Reading the interface of a minibinder and a DUF4156 protein

The surface this binder covers combines an exposed loop, the strands beside it and an acidic stretch of helix. It belongs to a DUF4156 domain-containing protein from Bdellovibrionales, and the sequence may represent just one domain.

The target: MKFYMGILLASLFIAGCSSQPIVPTSKDIEVTRKELPDCENLGNLTGKSMHATGGKEQALEDLKDQAADKGATHVQVHQFSSMGTAVTGTLYKCK

The starting minibinder, 91 residues long: DELEIIKKIFFIMYVVQEYIKEFKKKRKKKEKLSKREIRRLKRYLKRGMPSVKELIKKLKKSGADPEIIKMLEIMYKVKKKDVNKVLKLLN

Predicted structure:
Amino acid sequence: MKFYMGILLASLFIAGCSSQPIVPTSKDIEVTRKELPDCENLGNLTGKSMHATGGKEQALEDLKDQAADKGATHVQVHQFSSMGTAVTGTLYKCK
Amino acid sequence: DELEIIKKIFFIMYVVQEYIKEFKKKRKKKEKLSKREIRRLKRYLKRGMPSVKELIKKLKKSGADPEIIKMLEIMYKVKKKDVNKVLKLLN
């Protein structure tokens, strides 16, 4: 029983092996409210939502997408617009 | 409410117009857009116009002033023509 469990775990580990390397994307951008003085400041951007519904989540996603395009690792979020359709932030490259 | 929907329509139309202006400026200067810039421009244009259409439809269902609806539909049709021209040039 324990011997078969070890084989099953090894089989799942091999079968679940991903051949895709980790590439920086908007999902990998770390969001903070704090300044990051030890990181390279890449400037400020505004994320925008073009969606009919929602707002803040799509605007933040857009900001993170733009940040990834500029090679950022972190975004300091500053302010959402009153409608929640826009958000400003500062881009940082850390590490 | 109706005011919030109208504000969203104007916001989206404003953002679309600003990106069209930027595209036209770069064409006049014979500057090429990067692949990143093209992708983002396409994304904004392809998302924005259906969203405006959906929001106008919501205003109609809510019983908004017919004169306001007529104005917004005219603005939508004009902007959609401009957007379609830009999208053709990007392909």
């Amino acid at each position: 029983m324990k011997f078969y469990m070890g084989i099953l775990l090894a089989s799942l580990f091999i079968a679940g092996c991903s051949s895709q390397p980790i590439v920086p994307t908007s999902k990998d951008i770390e969001v903070t409210r704090k300044e990051l003085p030890d990181c390279e400041n890449l400037g400020n951007l505004t994320g925008k939502s073009m969606h009919a519904t929602g707002g803040k989540e799509q605007a933040l996603e857009d900001l993170k997408d733009q940040a990834a395009d500029k090679g950022a690792t972190h975004v300091q979020v500053h302010q959402f617009s009153s409608m929640g359709t826009a958000v400003t932030g500062t881009l940082y490259k850390c590490k | 409410d109706e005011l919030e929907i109208i504000k969203k329509i104007f916001f989206i139309m404003y953002v679309v117009q600003e990106y069209i202006k930027e595209f036209k400026k770069k064409r006049k200067k014979k500057e090429k857009l990067s692949k990143r810039e093209i992708r983002r421009l396409k994304r904004y244009l392809k998302r924005g116009m259906p969203s405006v259409k959906e929001l106008i439809k919501k205003l109609k269902k809510s019983g908004a002033d017919p004169e306001i609806i007529k104005m917004l539909e005219i603005m939508y049709k004009v902007k959609k023509k401009d957007v379609n021209k830009v999208l053709k040039l990007l392909n």

All structures and effects here are computed predictions about the interface, and none is measured. Every substitution is in the binder, and each candidate is built from and compared with the incumbent, the best design so far.

In the binder's second helix, R40 forms a salt bridge with target D69 and rests against target Q66. What does R40E do to recognition of the target? Predicted recognition suffers, and the candidate cannot be placed reliably. Glutamate presumably forfeits the salt bridge and brings negative charge to an already acidic helix.

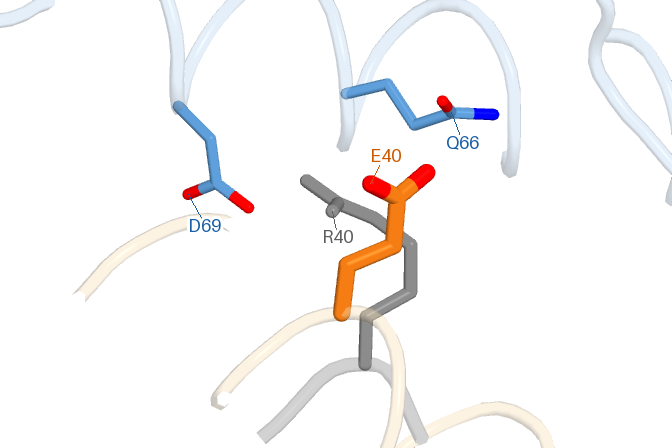
R40E near target Q66 and D69, with the old side chain gray, the new one orange and target residues blue. Dashes in these pictures mark polar contacts in a single prediction; some don't hold up in repeat predictions, and the text doesn't count them.

K8, in the first helix, hydrogen-bonds to the target backbone at A52 and G54 and touches target T85. Can K8Y, together with R40H at the salt bridge just discussed, be regarded as beneficial? No, the pair is predicted to be highly detrimental, leaving the binding arrangement uncertain. Both substitutions replace a flexible, charged side chain with a ring, so either could be responsible.

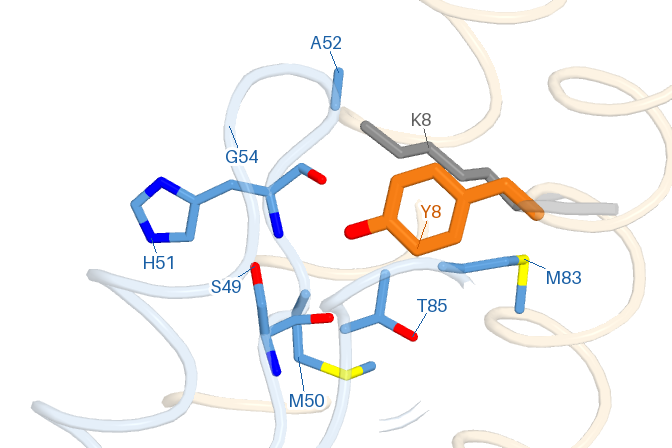
K8Y, laid onto the incumbent's pose, near target M50, H51, A52, G54 and T85.

Binder R39 also pairs with target D69. After R39H, how well does the binder bind? Probably about as well as before, by prediction, so the incumbent stays. Histidine keeps no consistent contact with the target. This salt bridge seems dispensable, perhaps because binder R40 still engages the same aspartate.

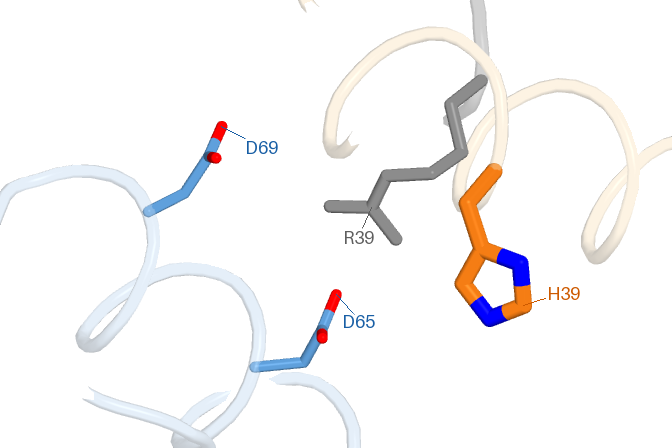
R39H near target D65 and D69.

E54, in the second helix, lies against target A52. Is E54D affinity-enhancing, affinity-reducing or neutral? It is predicted to be neutral and is not kept. The shorter aspartate only grazes A52, and binder Y44 loses its hydrogen bond to target Q66. Neither interaction appears to contribute much.

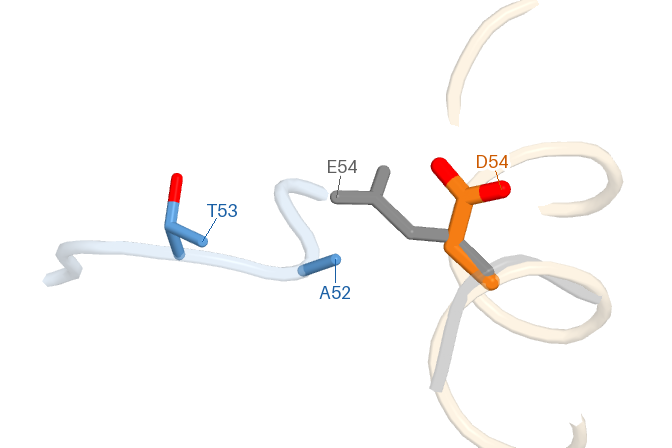
E54D beside target A52 and T53.

Binder V16 and G48 each just brush target M50, while E54 meets target A52. Is the combination of V16F, G48W and E54L deleterious to binding? Yes, severely so in the prediction, which finds no dependable arrangement. The added aromatic bulk may crowd the space around M50, although the three effects cannot be separated.

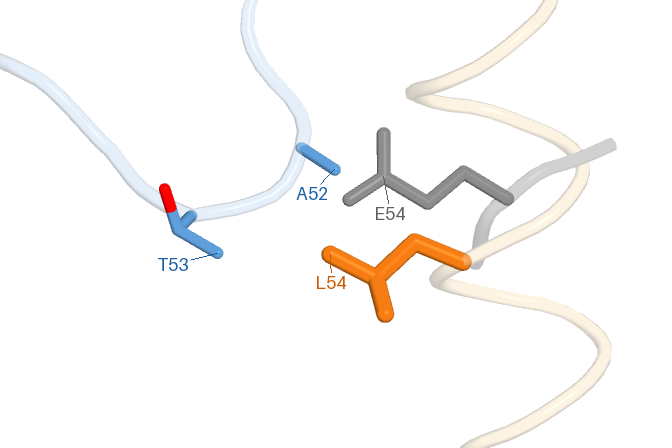
E54L beside target A52 and T53.

In the first helix, K7 touches target M83 and Y19 skims target K48. How do K7D and Y19M affect recognition? Predicted recognition looks essentially the same, and the incumbent remains. Aspartate still touches M83, while methionine makes no lasting contact. Tolerance of a charge reversal suggests that position 7 is peripheral.

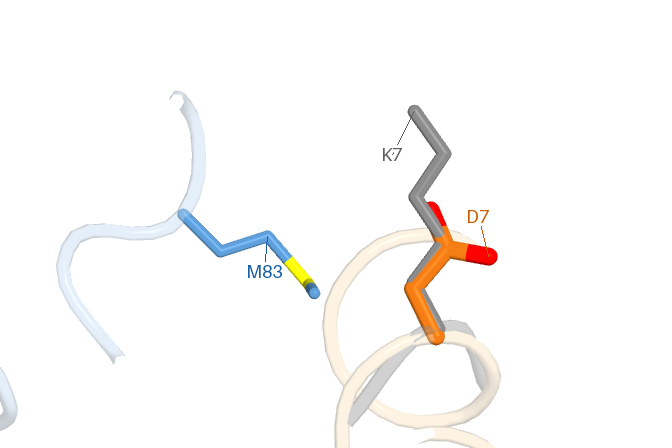
K7D next to target M83.

Binder F11 lies across target K48, M83 and T85, and binder R43 forms salt bridges with target D62 and D65. Do F11I and R43Y benefit engagement? No, they are predicted to do great harm, and the complex becomes uncertain. A broad aromatic face and a charge partner disappear together, and either loss could matter.

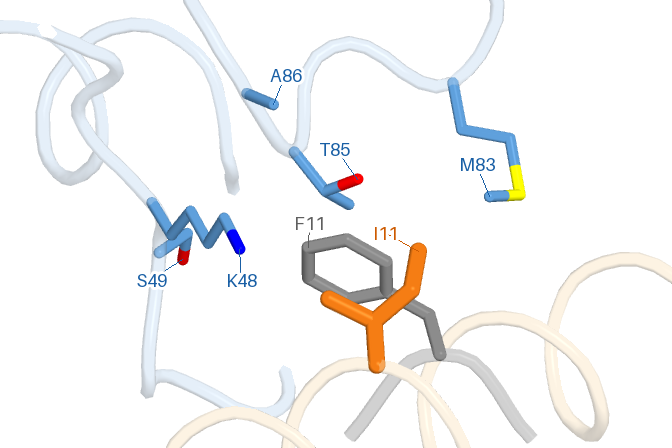
F11I near target K48, M83 and T85.

Binder R47 lies along target M50 and H51, hydrogen-bonding to the latter. V16 is at the edge of M50, and R43 holds the target's D62 and D65. After V16A, R43I and R47E, how well does the binder bind? It is expected to bind far less well, with no trustworthy placement. Removing two positive charges and adding a negative one near an acidic surface is a plausible cause, though no single substitution is isolated.

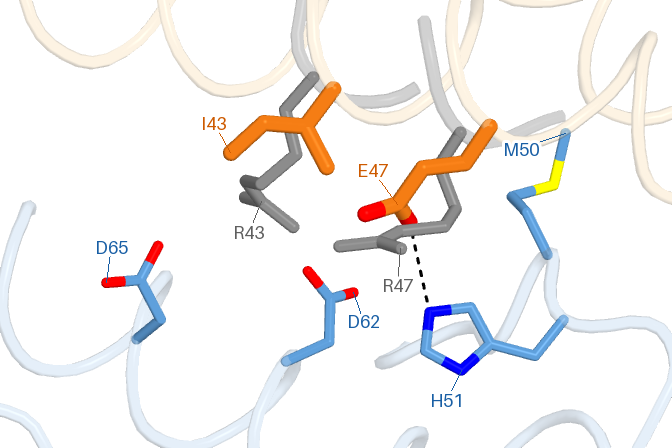
R47E and R43I near target M50, H51, D62 and D65.

Return to binder K8, with its hydrogen bonds to the target backbone at A52 and G54 and its contact with T85. How should we classify K8R? It is predicted to enhance affinity and becomes the incumbent. Arginine keeps those bonds, adds one to the backbone of target H51, and settles against A52 and T53 instead of T85. Binder K7 lets go of target M83. The guanidinium group spreads its hydrogen-bond donors more widely than lysine's amine, which probably suits the loop's exposed carbonyls.

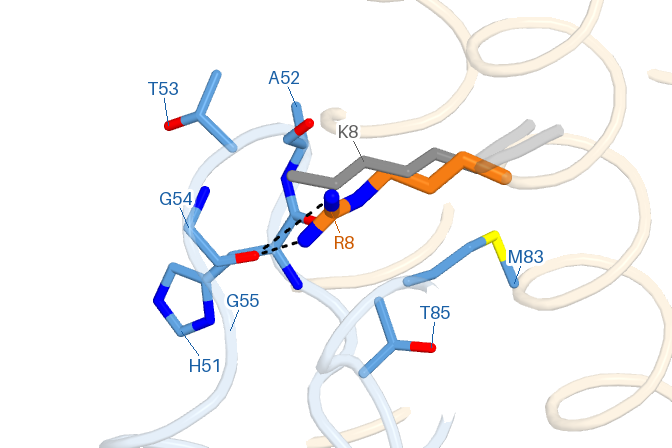
K8R beside target H51, A52, T53 and G54.

Binder V16 hardly reaches target M50, and K88, in the third helix, has no regular target contact. Are V16I and K88R deleterious? No, they are predicted to be neutral, and neither is carried forward. Isoleucine now sits against M50, while R88 remains uninvolved. An extra hydrophobic contact need not bring a gain.

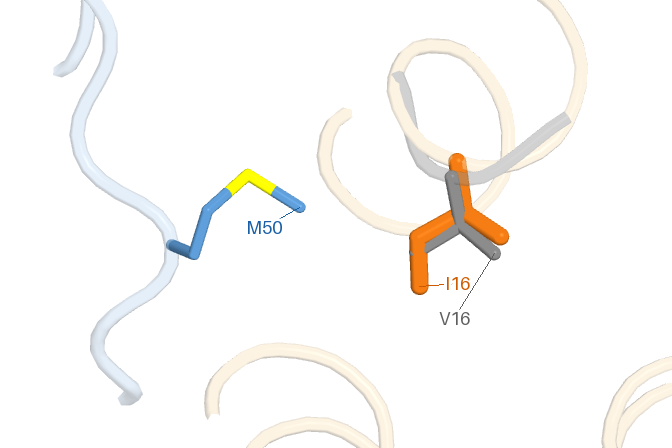
V16I next to target M50.

In the incumbent, R40 bridges target D65 and D69 and touches Q66. Binder Y44 rests on target M50 and D62, hydrogen-bonding to D62, and E54 meets target A52. What happens to recognition with R40Q, Y44W and E54R? Predicted recognition suffers badly, and no convincing complex emerges. Glutamine cannot make salt bridges and tryptophan lacks tyrosine's hydroxyl, so the hold on the acidic helix may be weakened, but the blame cannot be divided.

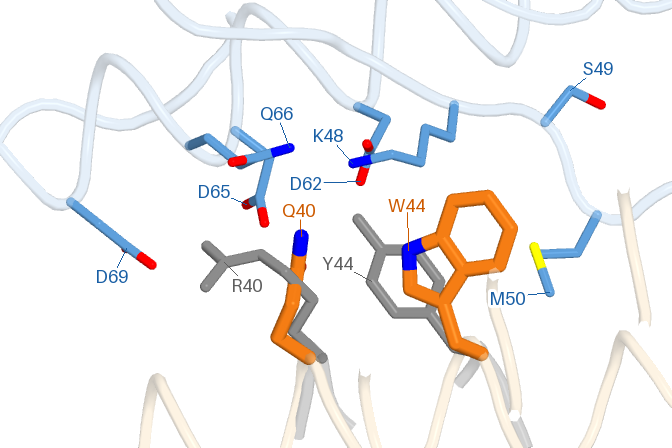
R40Q and Y44W, laid onto the incumbent's pose, near target M50, D62, D65, Q66 and D69.

Binder F11 now covers target K48, M83, T85 and A86, and binder L55 touches target A52. Can F11Y with L55I be considered beneficial? No, it is predicted to be detrimental. Tyrosine gains a hydrogen bond to the backbone of T85 and stays against M83 and T85, but leaves K48 and A86. Isoleucine still meets A52. The new bond may not repay the lost coverage, though L55I could also contribute.

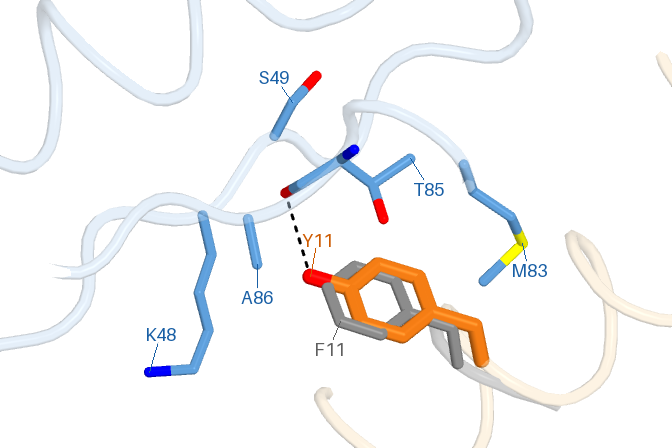
F11Y near target K48, M83, T85 and A86.

Binder S51 nestles against target H51 and A52 and hydrogen-bonds to the backbone of M50 and A52, while R43 pairs with target D62 and D65. After R43K and S51V, how well does the binder bind? Much less well, the prediction says, and its position is in doubt. Valine has no hydroxyl to offer the loop, and lysine may span the aspartates less readily than arginine. Either explanation is possible.

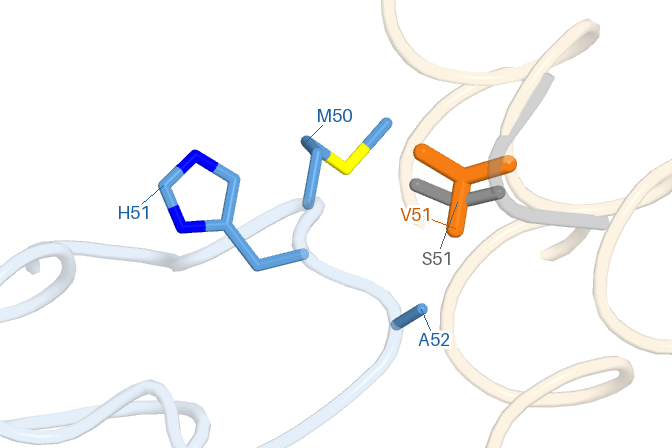
S51V beside target M50, H51 and A52.

Binder E4 makes only a glancing contact with target M83, whereas S51 is bonded closely to the target loop. Does E4D with S51K enhance affinity, reduce it or leave it alone? Predicted affinity falls sharply, without a reliable model of the complex. Since E4 is so peripheral, suspicion falls on fitting lysine into serine's small space. Both candidates that replace S51 fare badly, although each carries another substitution.

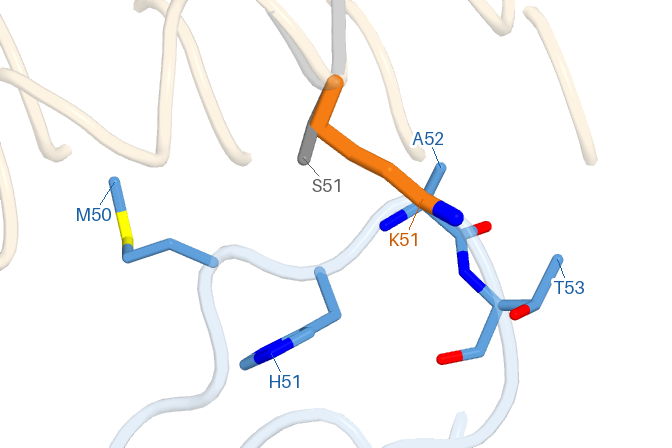
S51K, laid onto the incumbent's pose, beside target M50, H51, A52 and T53.

Binder I12 touches target M50, V15 touches target K48 and M50, and R36 lies against target V23 and D69, with a salt bridge to D69. Is the set I12L, V15T and R36Q deleterious? No, it is predicted to be advantageous, and all three enter the incumbent. Leucine and threonine both meet M50, and glutamine rests against D69. The salt bridge and the V23 and K48 contacts go, as does binder F11's contact with target A86. These contacts do not explain the gain, and no one substitution can claim it.

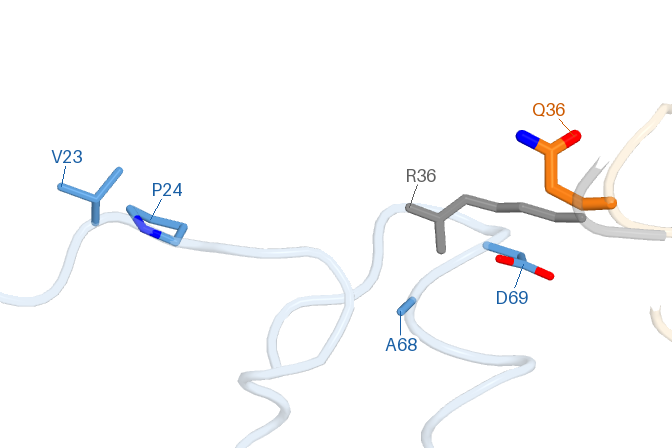
R36Q near target V23 and D69.

The newly installed L12 sits against target M50. How does L12M affect recognition? Predicted recognition declines. Methionine reaches target H51 as well as M50, but binder R8 loses a hydrogen bond to the backbone of target T53. Perhaps the more flexible chain fits less snugly than a branched one, though the contacts leave the cause open.

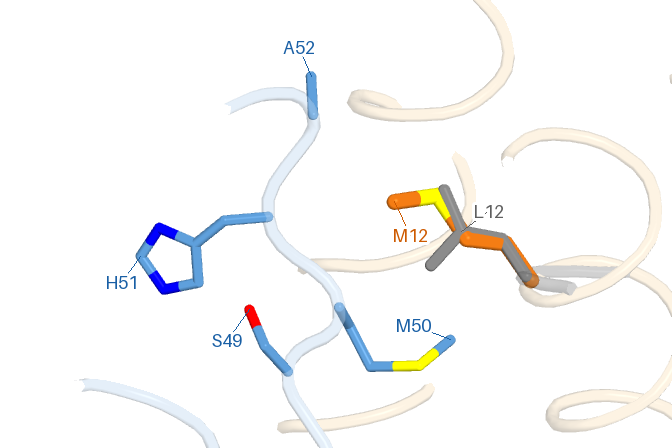
L12M near target M50 and H51.

Binder F11 currently contacts target K48, M83 and T85, while K24 has no persistent partner on the target. Are F11W and K24L beneficial for engagement? Yes, the prediction favors them, and both join the incumbent. Tryptophan retains those contacts and adds target S49, while leucine stays clear of the interface. The larger ring plausibly covers this patch more fully, although K24L might help indirectly. Binder R8 loses its bond to the target's T53 backbone here too, so that loss alone is unlikely to explain the L12M result.

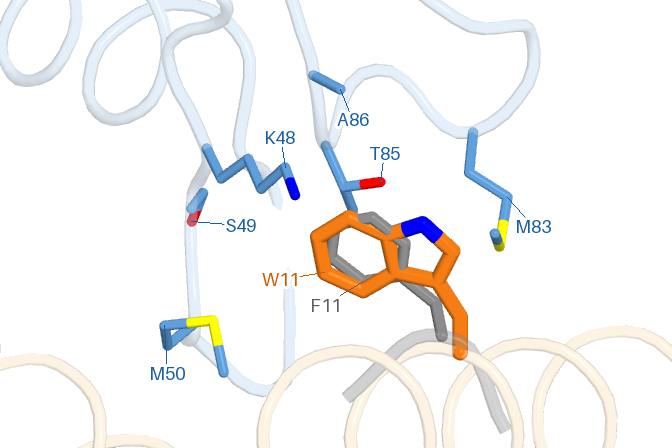
F11W near target K48, S49, M83 and T85.

Along the second helix, Q36 touches target D69, R39 now pairs with target D65, and R47 lies against target M50 and H51. After Q36N, R39H and R47G, how well does the binder bind? Far less well, according to the prediction. Asparagine hydrogen-bonds to D69, histidine disengages, and glycine scarcely meets M50. Binder R8 also shifts, giving up its packing against target A52 and T53 and its bond to G54 for contacts with S49 and T85. Because R39H was tolerated earlier, R47G is the leading suspect: it removes a long contacting side chain and may loosen the helix.

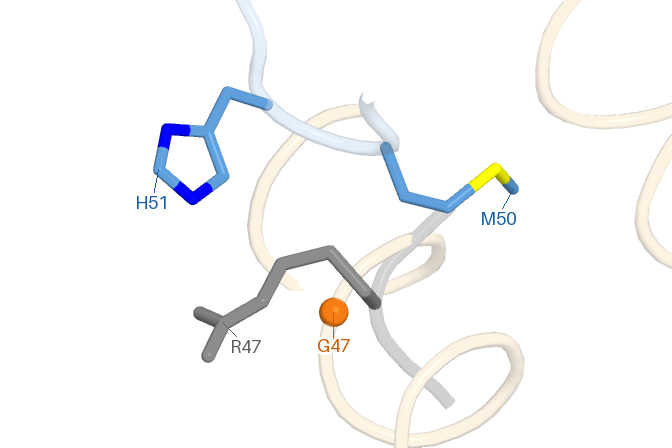
R47G near target M50 and H51.

Binder R40 still bridges target D65 and D69 and leans on Q66. Where does R40A belong: affinity-enhancing, affinity-reducing or neutral? It is predicted to be strongly affinity-reducing, and the binder cannot be positioned with confidence. Alanine introduces neither bulk nor a repelling charge, so losing arginine itself seems to be the problem. That fits the poor showing of every candidate altered here.

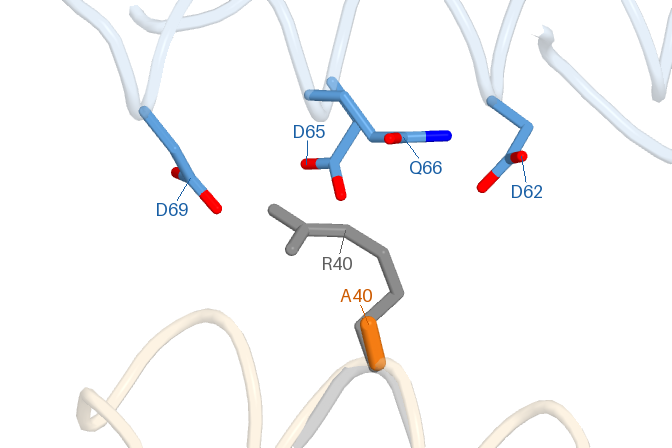
R40A, laid onto the incumbent's pose, near target D65, Q66 and D69.

The best design overall carries K8R, F11W, I12L, V15T, K24L and R36Q. Its interface is modelled with confidence, and it is predicted to bind far better than the starting design.

Its sequence: DELEIIKRIFWLMYTVQEYIKEFLKKRKKKEKLSKQEIRRLKRYLKRGMPSVKELIKKLKKSGADPEIIKMLEIMYKVKKKDVNKVLKLLN

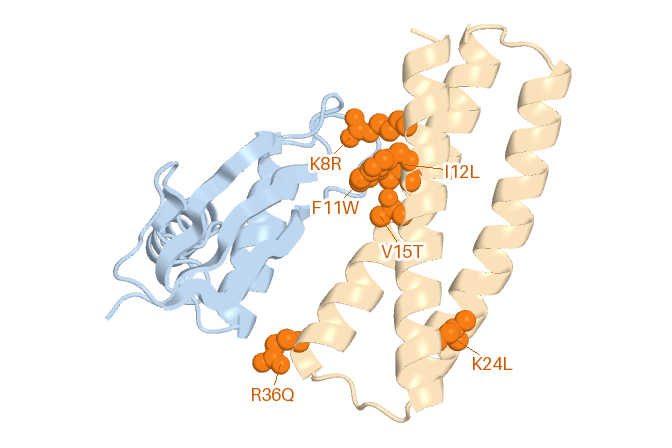
The whole final complex, with the target pale blue, the binder pale orange and side chains that differ from the start as orange spheres.

What, then, does this target want? Against its acidic helix, the predictions favor arginine at binder position 40 and, on less direct evidence, at 43, with Y44 linking target D62 and M50. Along the target loop from M50 to G54, they favor backbone hydrogen bonds from arginine at position 8 and a small serine at 51, with R47 lying alongside. Over target K48, S49, M83 and T85, they favor a broad aromatic side chain at position 11, with tryptophan in the best design. Beside target M50, leucine at 12 is preferred to methionine.

Binder positions 7, 19, 36 and 39 look more forgiving. The predictions argue against replacing R40 and, from combined substitutions, against giving up R43 or R47, enlarging S51, or crowding target M50 with large rings. They favor preserving these central interactions over simply adding contacts.